The target was a bacterial regulatory protein.

Target sequence: MMISIGYRNYLLAERIVAIVSPETRPTRNLIAGAKERGMLVDATMGKKTKSVIVTNSNHVVLSANSADTIVHRIEMSGEKIRVDEEN

Starting nanobody, numbered sequentially along the chain: QVQLVETGGGLVQAGGSLRLSCAASGNISSIKAMGWFRQAPGKQRELVAAIVVDILLNYADSVKGRFTISRDNTKGSVYLQMNSLKPEDTAVYYCAASRSPLRIGEYDYWGRGTQVTVSS

This is the structural model for those sequences.
Amino acid sequence: MMISIGYRNYLLAERIVAIVSPETRPTRNLIAGAKERGMLVDATMGKKTKSVIVTNSNHVVLSANSADTIVHRIEMSGEKIRVDEEN
Amino acid sequence: QVQLVETGGGLVQAGGSLRLSCAASGNISSIKAMGWFRQAPGKQRELVAAIVVDILLNYADSVKGRFTISRDNTKGSVYLQMNSLKPEDTAVYYCAASRSPLRIGEYDYWGRGTQVTVSS
């Protein structure tokens, strides 16, 4: 199932591990590390990054849509980012 | 160092379907993105669909829901399933590939193109 992340870019919902704000030092370090490894995908089309998406292939995707917007799209689709509370 | 060859074009009636294939050869491990562009006579070439590092998909608004891009990484092939075709889809379709995931929309290698003609 595809989830829009802006500018006609879609991400497979089952590949999303986490969606975080770009404005913290840990997130900036995550972005820098992904870029150094060649695992950064910039889907902002030159606009301000509003969310950072961690995927299960270890790619990091930058989006100009907010994390709240993308999470809302996932919830409306019926897909879930699971937190396993029973382990 | 990468060659791209398109197949699957042809003449089809409106409402019909076609599947385009693009075979990549050469240094295919360097390819990070593949996509399909089209150009109708007198028009600018436009991106139709792309797949980047097998997780990010891009579709033109005019084809979303009708066209599906997919990729076989083991063969370095990319496919475009085109359903519900319209006369407006008539164009030469080009396969393209990029070595960089950071430059969405910039493509290093291009095929020669395959003609798709949709009759009313």
């Amino acid at each position: 199932m595809m989830i829009s992340i802006g500018y006609r870019n879609y991400l497979l919902a089952e590949r999303i591990v986490a969606i975080v704000s770009p404005e913290t030092r840990p997130t900036r370090n995550l972005i820098a590390g992904a870029k150094e490894r060649g695992m950064l995908v910039d889907a902002t089309m030159g606009k301000k990054t509003k969310s950072v998406i961690v995927t299960n292939s270890n790619h990091v995707v930058l989006s100009a849509n907010s994390a709240d917007t993308i999470v809302h799209r996932i919830e409306m689709s019926g897909e879930k980012i699971r937190v396993d509370e029973e382990n | 160092q990468v060659q791209l060859v398109e197949t699957g074009g042809g003449l089809v009636q409106a409402g019909g379907s076609l599947r385009l294939s693009c075979a990549a050869s050469g240094n295919i491990s360097s390819i990070k993105a593949m996509g399909w562009f089209r150009q109708a006579p007198g028009k600018q070439r436009e991106l139709v669909a792309a797949i980047v590092v097998d997780i990010l998909l891009n579709y033109a608004d005019s084809v979303k829901g009708r066209f599906t891009i997919s990729r076989d990484n083991t063969k370095g092939s990319v496919y475009l399933q085109m359903n519900s075709l319209k006369p407006e889809d008539t164009a030469v379709y080009y396969c393209a590939a990029s070595r960089s995931p950071l430059r969405i929309g910039e493509y290093d290698y291009w095929g020669r193109g395959t003609q798709v003609t949709v009759s009313s």

Structures and outcomes alike were computed rather than measured, with each effect judged by comparing predicted interfaces.

## Mutant 1: L57F

The starting nanobody was the first template, the best design so far against which a mutant was judged. Its CDR2 residue L57 touched target M2 and made a backbone hydrogen bond with target Y10. L57F was predicted to stabilize the complex and became the template.

F57 kept both interactions and also reached target L12. The larger ring probably covered more of this hydrophobic patch while leaving the backbone pairing intact.

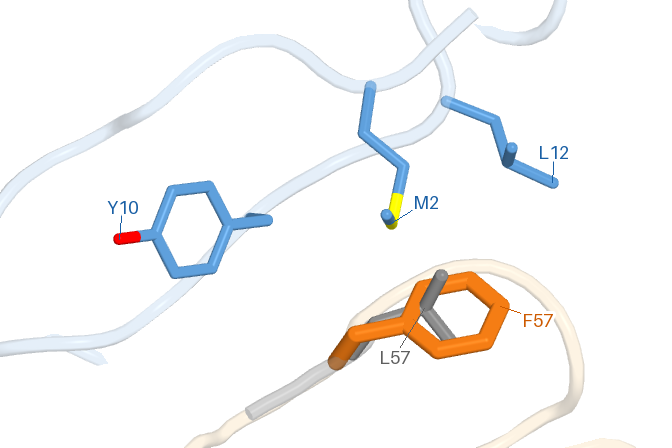
Close-up of L57F with target M2, Y10 and L12, showing the old side chain in gray, the new one in orange and target residues in blue. Each close-up shows one of several predicted models, with close polar atoms joined by dashes; the discussion ignores those that don't recur across predictions.

## Mutant 2: G105F

Binder G105, in CDR3, had no consistent contact with the target. G105F scored above the template and was carried forward.

The new ring lay against target M45, whose flexible, sulfur-containing side chain is a good partner for aromatics. This added nonpolar contact likely explained the gain, although the surroundings also adjusted: binder L56 picked up target I5 and V41, while binder I104 left target A43.

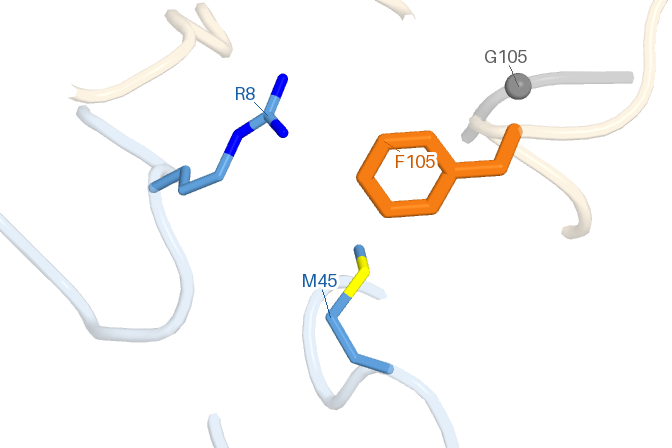
Close-up of G105F with target R8 and M45.

## Mutant 3: D54I and L56I

In CDR2, D54 only grazed target R15, whereas L56 nestled among target I5, N9, L11, V41 and A43. The double mutant came out far behind in the prediction.

I54 found no lasting partner. I56 retained target N9 and V41 and added V61, but lost I5, L11 and A43. Hydrogen bonds to target R8 also disappeared. Isoleucine branches closer to the backbone than leucine and may have fitted the pocket poorly, though either mutation could have been responsible.

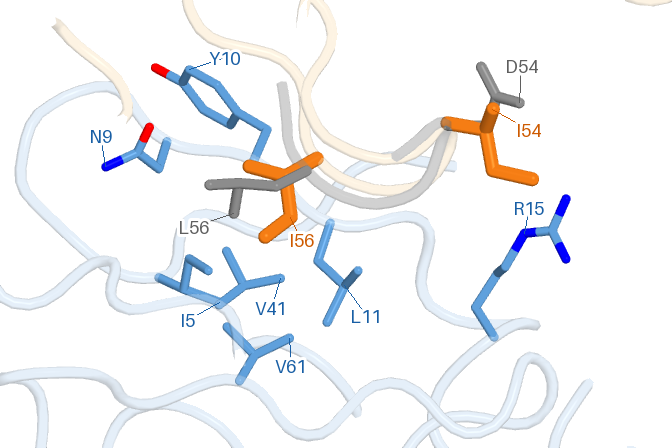
Close-up of D54I and L56I with target I5, N9, L11, R15, V41 and V61.

## Mutant 4: Y59I and L102V

Binder Y59, in CDR2, touched target M2 and Y10 and bonded through its backbone to target R8. Binder L102, in CDR3, rested on target L40. With both replaced, the design underperformed in silico.

I59 still met M2 and Y10 and paired with the R8 backbone, but V102 touched target D42 instead of L40. Binder L47 and N58 lost hydrogen bonds to R8. Either the looser hold on R8 or the exchange of a hydrophobic partner for a charged one could have mattered.

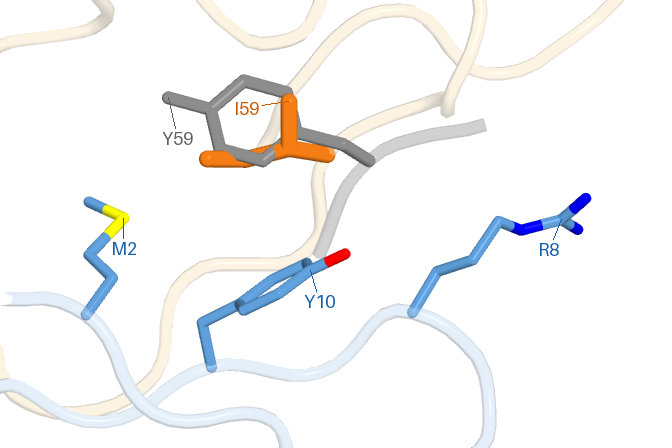
Close-up of Y59I with target M2, R8 and Y10.

## Mutant 5: F57G and F105G

Binder F57 covered target M2 and L12 and paired with the target Y10 backbone, while binder F105 lay against target M45. The two glycines were predicted to destabilize the complex severely.

The nanobody could not be placed reliably, so there were no new contacts to interpret. Removing both rings presumably took away too much hydrophobic surface.

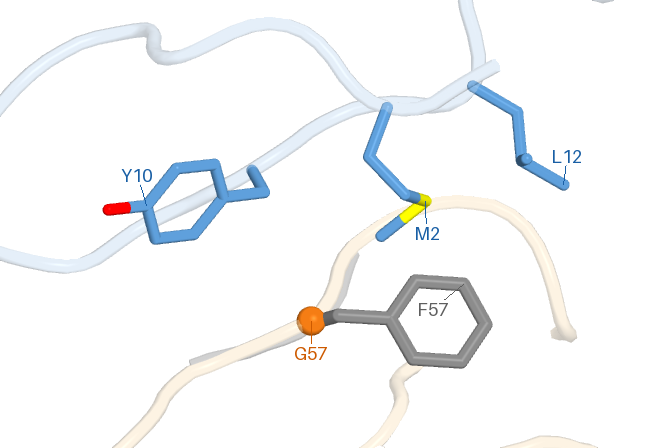
Close-up of F57G with target M2, Y10 and L12.

## Mutant 6: N58E

In CDR2, N58 lay along target R8 and hydrogen-bonded to both R8 and target N9. N58E scored far below the template.

No trustworthy binding geometry emerged. A glutamate beside an arginine might have been expected to form a salt bridge, but proximity alone does not ensure one. The longer, charged side chain may have disrupted the amide's hydrogen bonds without offering a useful substitute.

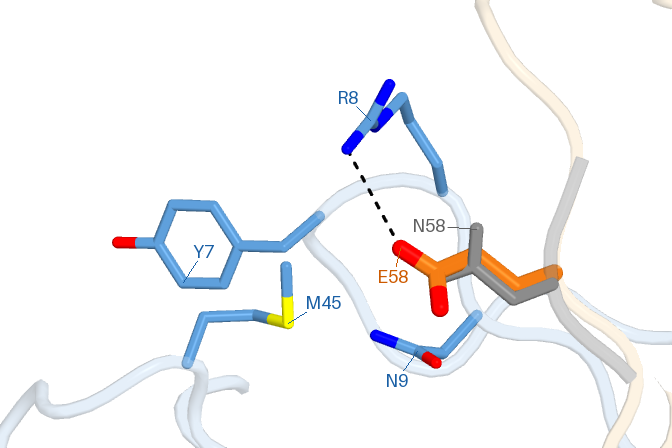
Close-up of N58E with target Y7, R8, N9 and M45.

## Mutant 7: I55V

Binder I55, in CDR2, brushed lightly against a stretch of target surface that included L11, R15, T55 and H59. I55V came out about level in the prediction, and the template was retained.

V55 touched target H59, and the backbone of binder D54 gained a hydrogen bond to target R15. Valine preserves isoleucine's branched, nonpolar character, and the missing methyl group apparently mattered little.

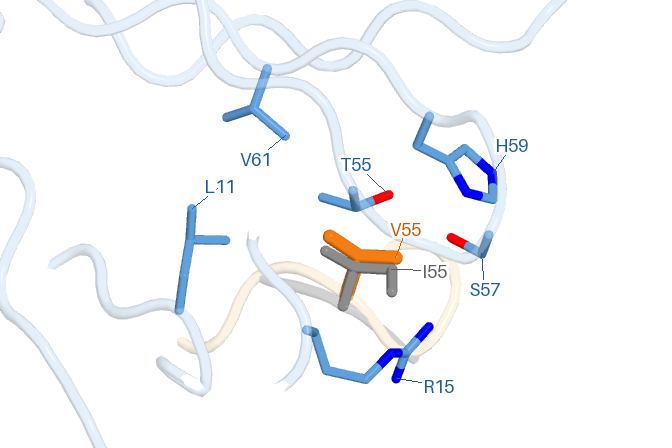
Close-up of I55V with target L11, R15, T55, S57, H59 and V61.

## Mutant 8: Y59R and I104L

Binder Y59 contacted target M2 and Y10 and paired with the target R8 backbone. In CDR3, I104 touched target M45. This mutant underperformed by a wide margin in silico.

R59 kept Y10 and a hydrogen bond to R8, but lost M2 and the backbone-to-backbone pairing. Binder K64, in the framework, also left Y10. Since L104 retained M45 and added target A43, the positive charge introduced near R8 was the likelier cause, although it was not tested alone.

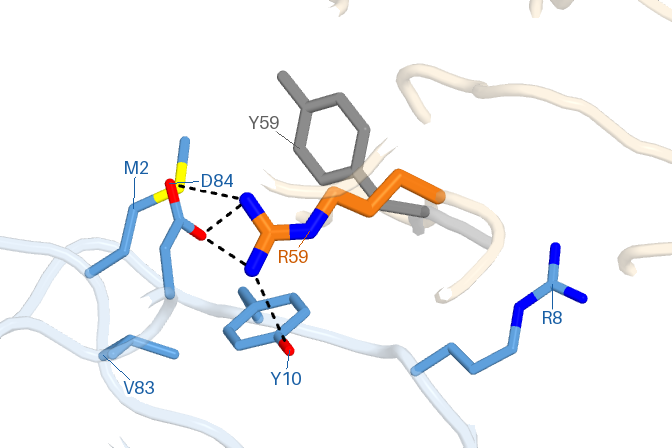
Close-up of Y59R with target M2, R8, Y10, V83 and D84.

## Mutant 9: F57G

This mutation removed only the binder ring that covered target M2 and L12, at the residue whose backbone paired with target Y10. The prediction put F57G far behind the template.

The nanobody adopted a different pose, in which G57 made no persistent target contact. Glycine can form the same backbone bonds, so the side chain was probably needed to hold this segment in place, both by burying surface and by limiting flexibility.

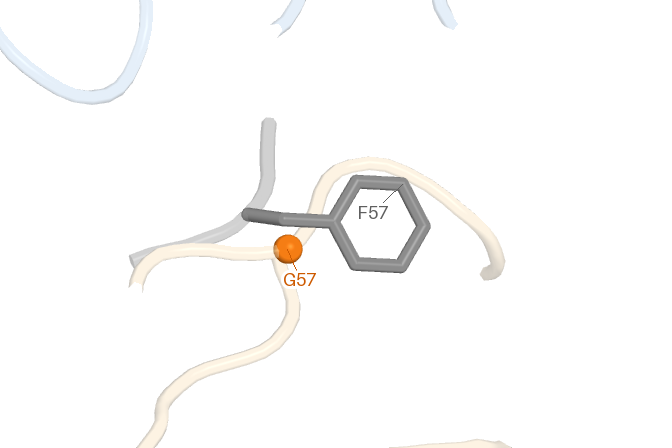
Close-up of F57G, with the template superimposed on the mutant and no target residues drawn.

## Mutant 10: F57I and I104M

Here the binder's F57, against target M2 and L12, and its I104, against target M45, were exchanged for other hydrophobic residues. The pair was predicted to destabilize the complex greatly.

The resulting placement was too uncertain to read. Hydrophobicity alone was evidently insufficient. Isoleucine may have been the wrong shape to replace a flat ring, but M104 could also have contributed.

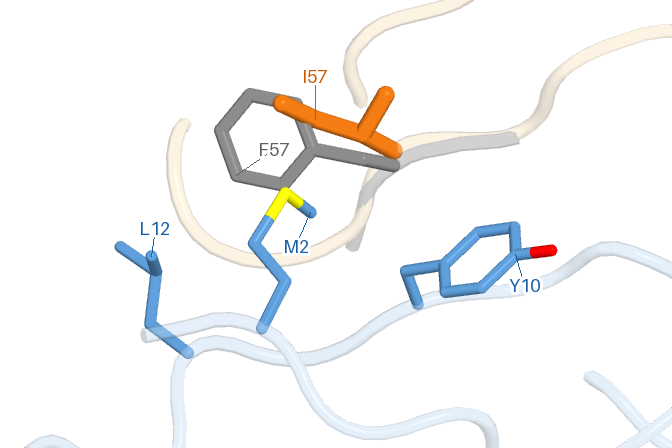
Close-up of F57I with target M2, Y10 and L12.

## Mutant 11: F57Y and L102E

Binder F57 sat on target M2 and L12 beside its backbone bond to target Y10, and binder L102 touched only target L40. The mutant outperformed the template in silico and took its place.

Y57 reproduced the phenylalanine's contacts. E102 still touched L40, formed a salt bridge with target K35, and paired with the backbones of target L40 and D42, while binder P101 gave up its own bond to D42. Glutamate plausibly suited this site because its methylenes could lie against leucine while its carboxylate reached lysine. The mutations were not separated, however, so the credit remained shared.

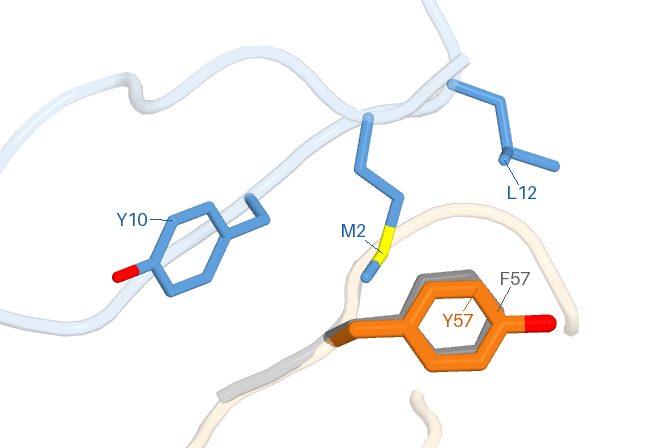
Close-up of F57Y with target M2, Y10 and L12.

## Mutant 12: V53D and L56T

In CDR2, V53 leaned on target H59, and L56 contacted target N9 and L11. Together, V53D and L56T scored far below the template.

The prediction yielded no dependable arrangement of the two proteins. Both mutations put polar groups where nonpolar side chains had met the target, and the cost of stripping water from those groups may have gone unrepaid.

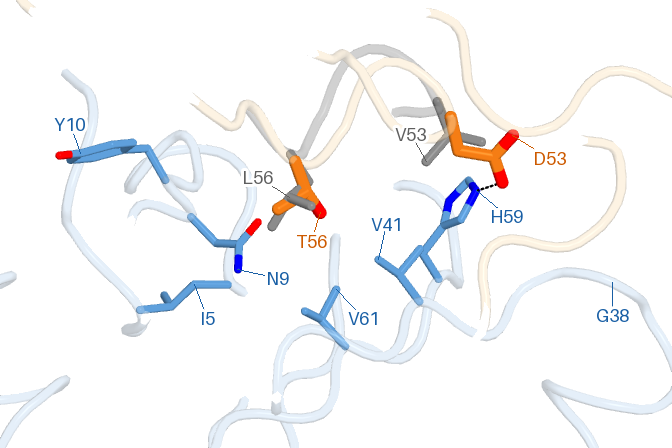
Close-up of V53D and L56T with target I5, N9, V41, H59 and V61.

## Mutant 13: Y57L and F105G

These mutations restored two starting residues. Binder Y57 had been touching target M2 and L12, and binder F105 target R8 and M45. The reversion came out behind in the prediction.

L57 kept M2 and the backbone bond to target Y10 but fell short of L12. G105 contributed no stable contact, and binder I104 moved from M45 to target A43. The rings thus appeared to remain useful, at least as a pair, even with binder E102 present.

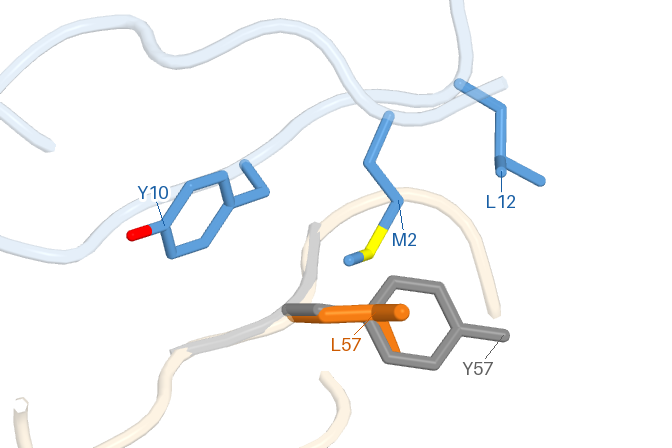
Close-up of Y57L with target M2, Y10 and L12.

## Mutant 14: I55T and L56G

Binder I55 touched target R15, T55 and H59, while its neighbor L56 touched target N9 and L11. A large destabilization of the complex was predicted for the double mutant.

No credible docking was obtained. Making one side chain polar and deleting the next probably deprived CDR2 of much of its nonpolar grip, though the share of each mutation was unknown.

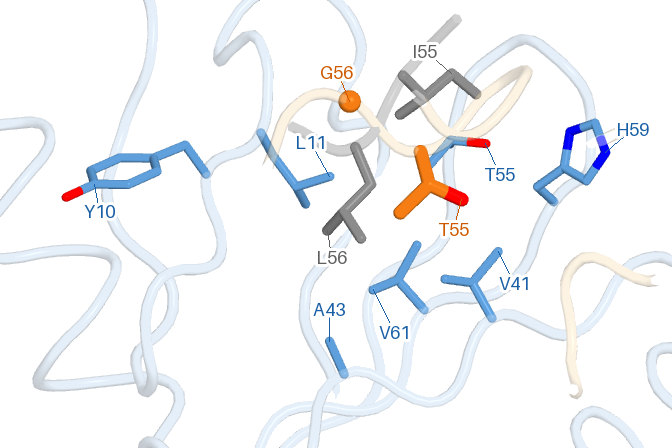
Close-up of I55T and L56G, superimposed on the template's pose, with target Y10, L11, V41, A43, T55, H59 and V61.

## Mutant 15: N58Y and I104P

Binder N58 hydrogen-bonded to target R8 and N9, and binder I104 touched target M45. N58Y with I104P was predicted to stabilize the complex, and this became the new template.

Y58 gave up the asparagine's hydrogen bonds and lay against both R8 and M45, while P104 only skimmed target V41 and D42. Binder D61 gained contact with R8, although binder Y57 lost target L12. An aromatic face suits both arginine and methionine, and proline may have stiffened CDR3 or made room for the ring. Neither mutation was tested alone.

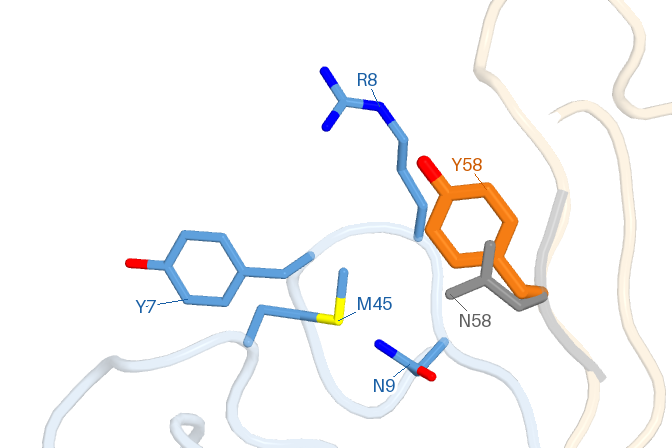
Close-up of N58Y with target Y7, R8, N9 and M45.

## Mutant 16: I55Y

In the new template, binder I55 rested against target T55 and S57. I55Y scored below it.

Y55 nevertheless reached target L11, L12 and R15, paired with the L12 backbone, and hydrogen-bonded to target T55, S57 and H59. Meanwhile, binder L56 lost target N9 and V41, and binder D54 lost its bond to R15. The bulky ring may have won its contacts by displacing neighbors whose interactions were worth more.

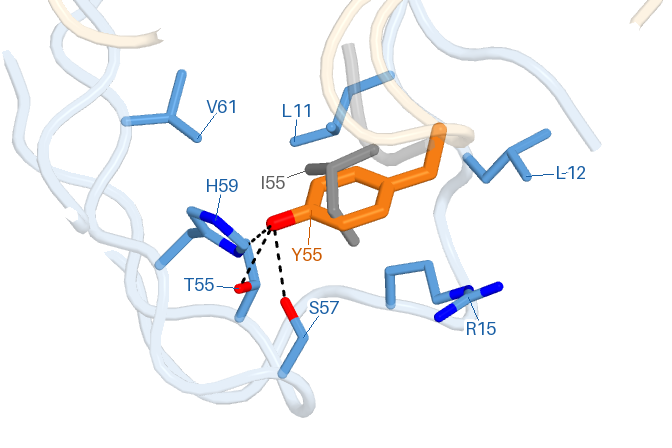
Close-up of I55Y with target L11, L12, R15, T55, S57, H59 and V61.

## Mutant 17: L56W

Binder L56 occupied the pocket lined by target I5, N9, L11, V41 and A43. In silico, L56W underperformed drastically.

The mutant had no convincing position on the target. Tryptophan was probably too large for the pocket. Together with the poor results for paired mutations that put isoleucine, threonine or glycine here, this suggested a site closely matched to leucine.

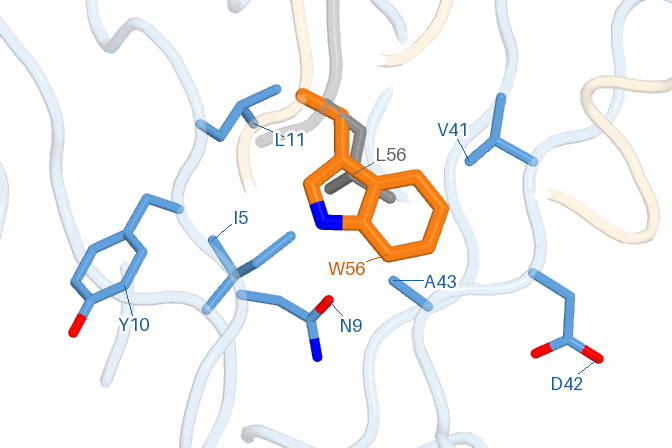
Close-up of L56W with target I5, N9, Y10, L11, V41, D42 and A43.

## Mutant 18: Y58S and F105L

Binder Y58 and F105 both touched target M45, and Y58 also lay along target R8. Replacing the two rings left the design far behind in the prediction.

S58 made a hydrogen bond to target N9 but no longer covered R8 or M45, while L105 still reached M45. The small polar group apparently could not replace the ring's broad contact, although leucine may also have been a poorer partner for methionine.

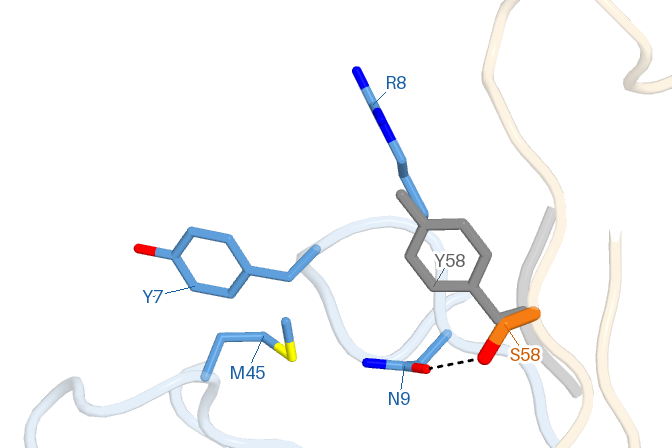
Close-up of Y58S with target Y7, R8, N9 and M45.

## Mutant 19: Y58Q

This time only binder Y58, spanning target R8 and M45, was changed. Y58Q was predicted to destabilize the complex.

Q58 hydrogen-bonded to target N9 and lost the ring's contacts, and binder E102 lost its backbone bond to target D42. This single mutation supported the inference that covering R8 and M45 was worth more here than a hydrogen bond to N9.

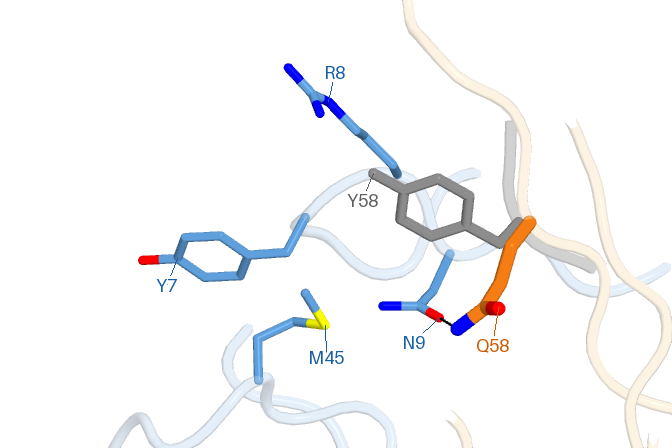
Close-up of Y58Q with target Y7, R8, N9 and M45.

## The final design and the target's preferences

Mutant 15 was the best design overall. It carried L57Y, N58Y, L102E, I104P and G105F, scored far above the starting nanobody, and had a confidently predicted interface.

Final sequence: QVQLVETGGGLVQAGGSLRLSCAASGNISSIKAMGWFRQAPGKQRELVAAIVVDILYYYADSVKGRFTISRDNTKGSVYLQMNSLKPEDTAVYYCAASRSPERPFEYDYWGRGTQVTVSS

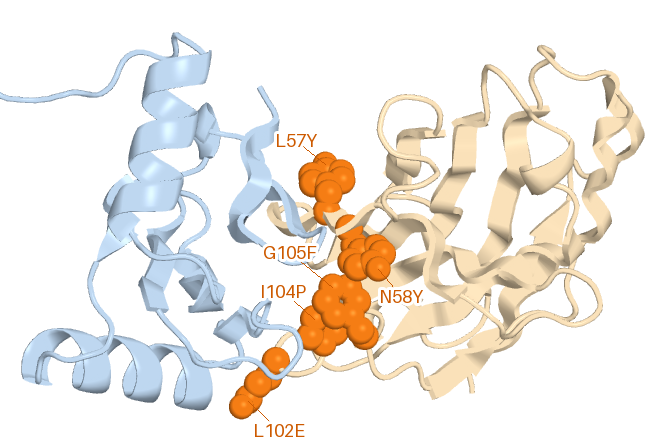
The whole final complex, with the target in pale blue, the binder in pale orange and side chains differing from the start as orange spheres.

The predictions favored an interface centered on CDR2, with the backbones of binder residues 57 and 59 paired to target Y10 and R8. Binder position 56 preferred leucine in the pocket of target I5, N9, L11, V41 and A43. Aromatic residues did best at binder position 57, against target M2; at 58, against target R8 and M45; and at 105, against M45. Tyrosine at binder position 59 and valine at 53 were worth keeping, although their replacements were tested only in pairs. Isoleucine or valine sufficed at binder position 55.

In CDR3, the favored design placed glutamate at 102, beside target K35 and L40, and proline at 104, each introduced alongside another mutation. The framework added a salt bridge from binder D61 to target R8.

The predictions argued against bulky rings at binder positions 55 and 56, glycine at 57, and glutamate or glutamine at 58. They favored side chains that fitted the target's surface while preserving the backbone pairing, and did not reward extra contacts that came at a neighbor's expense.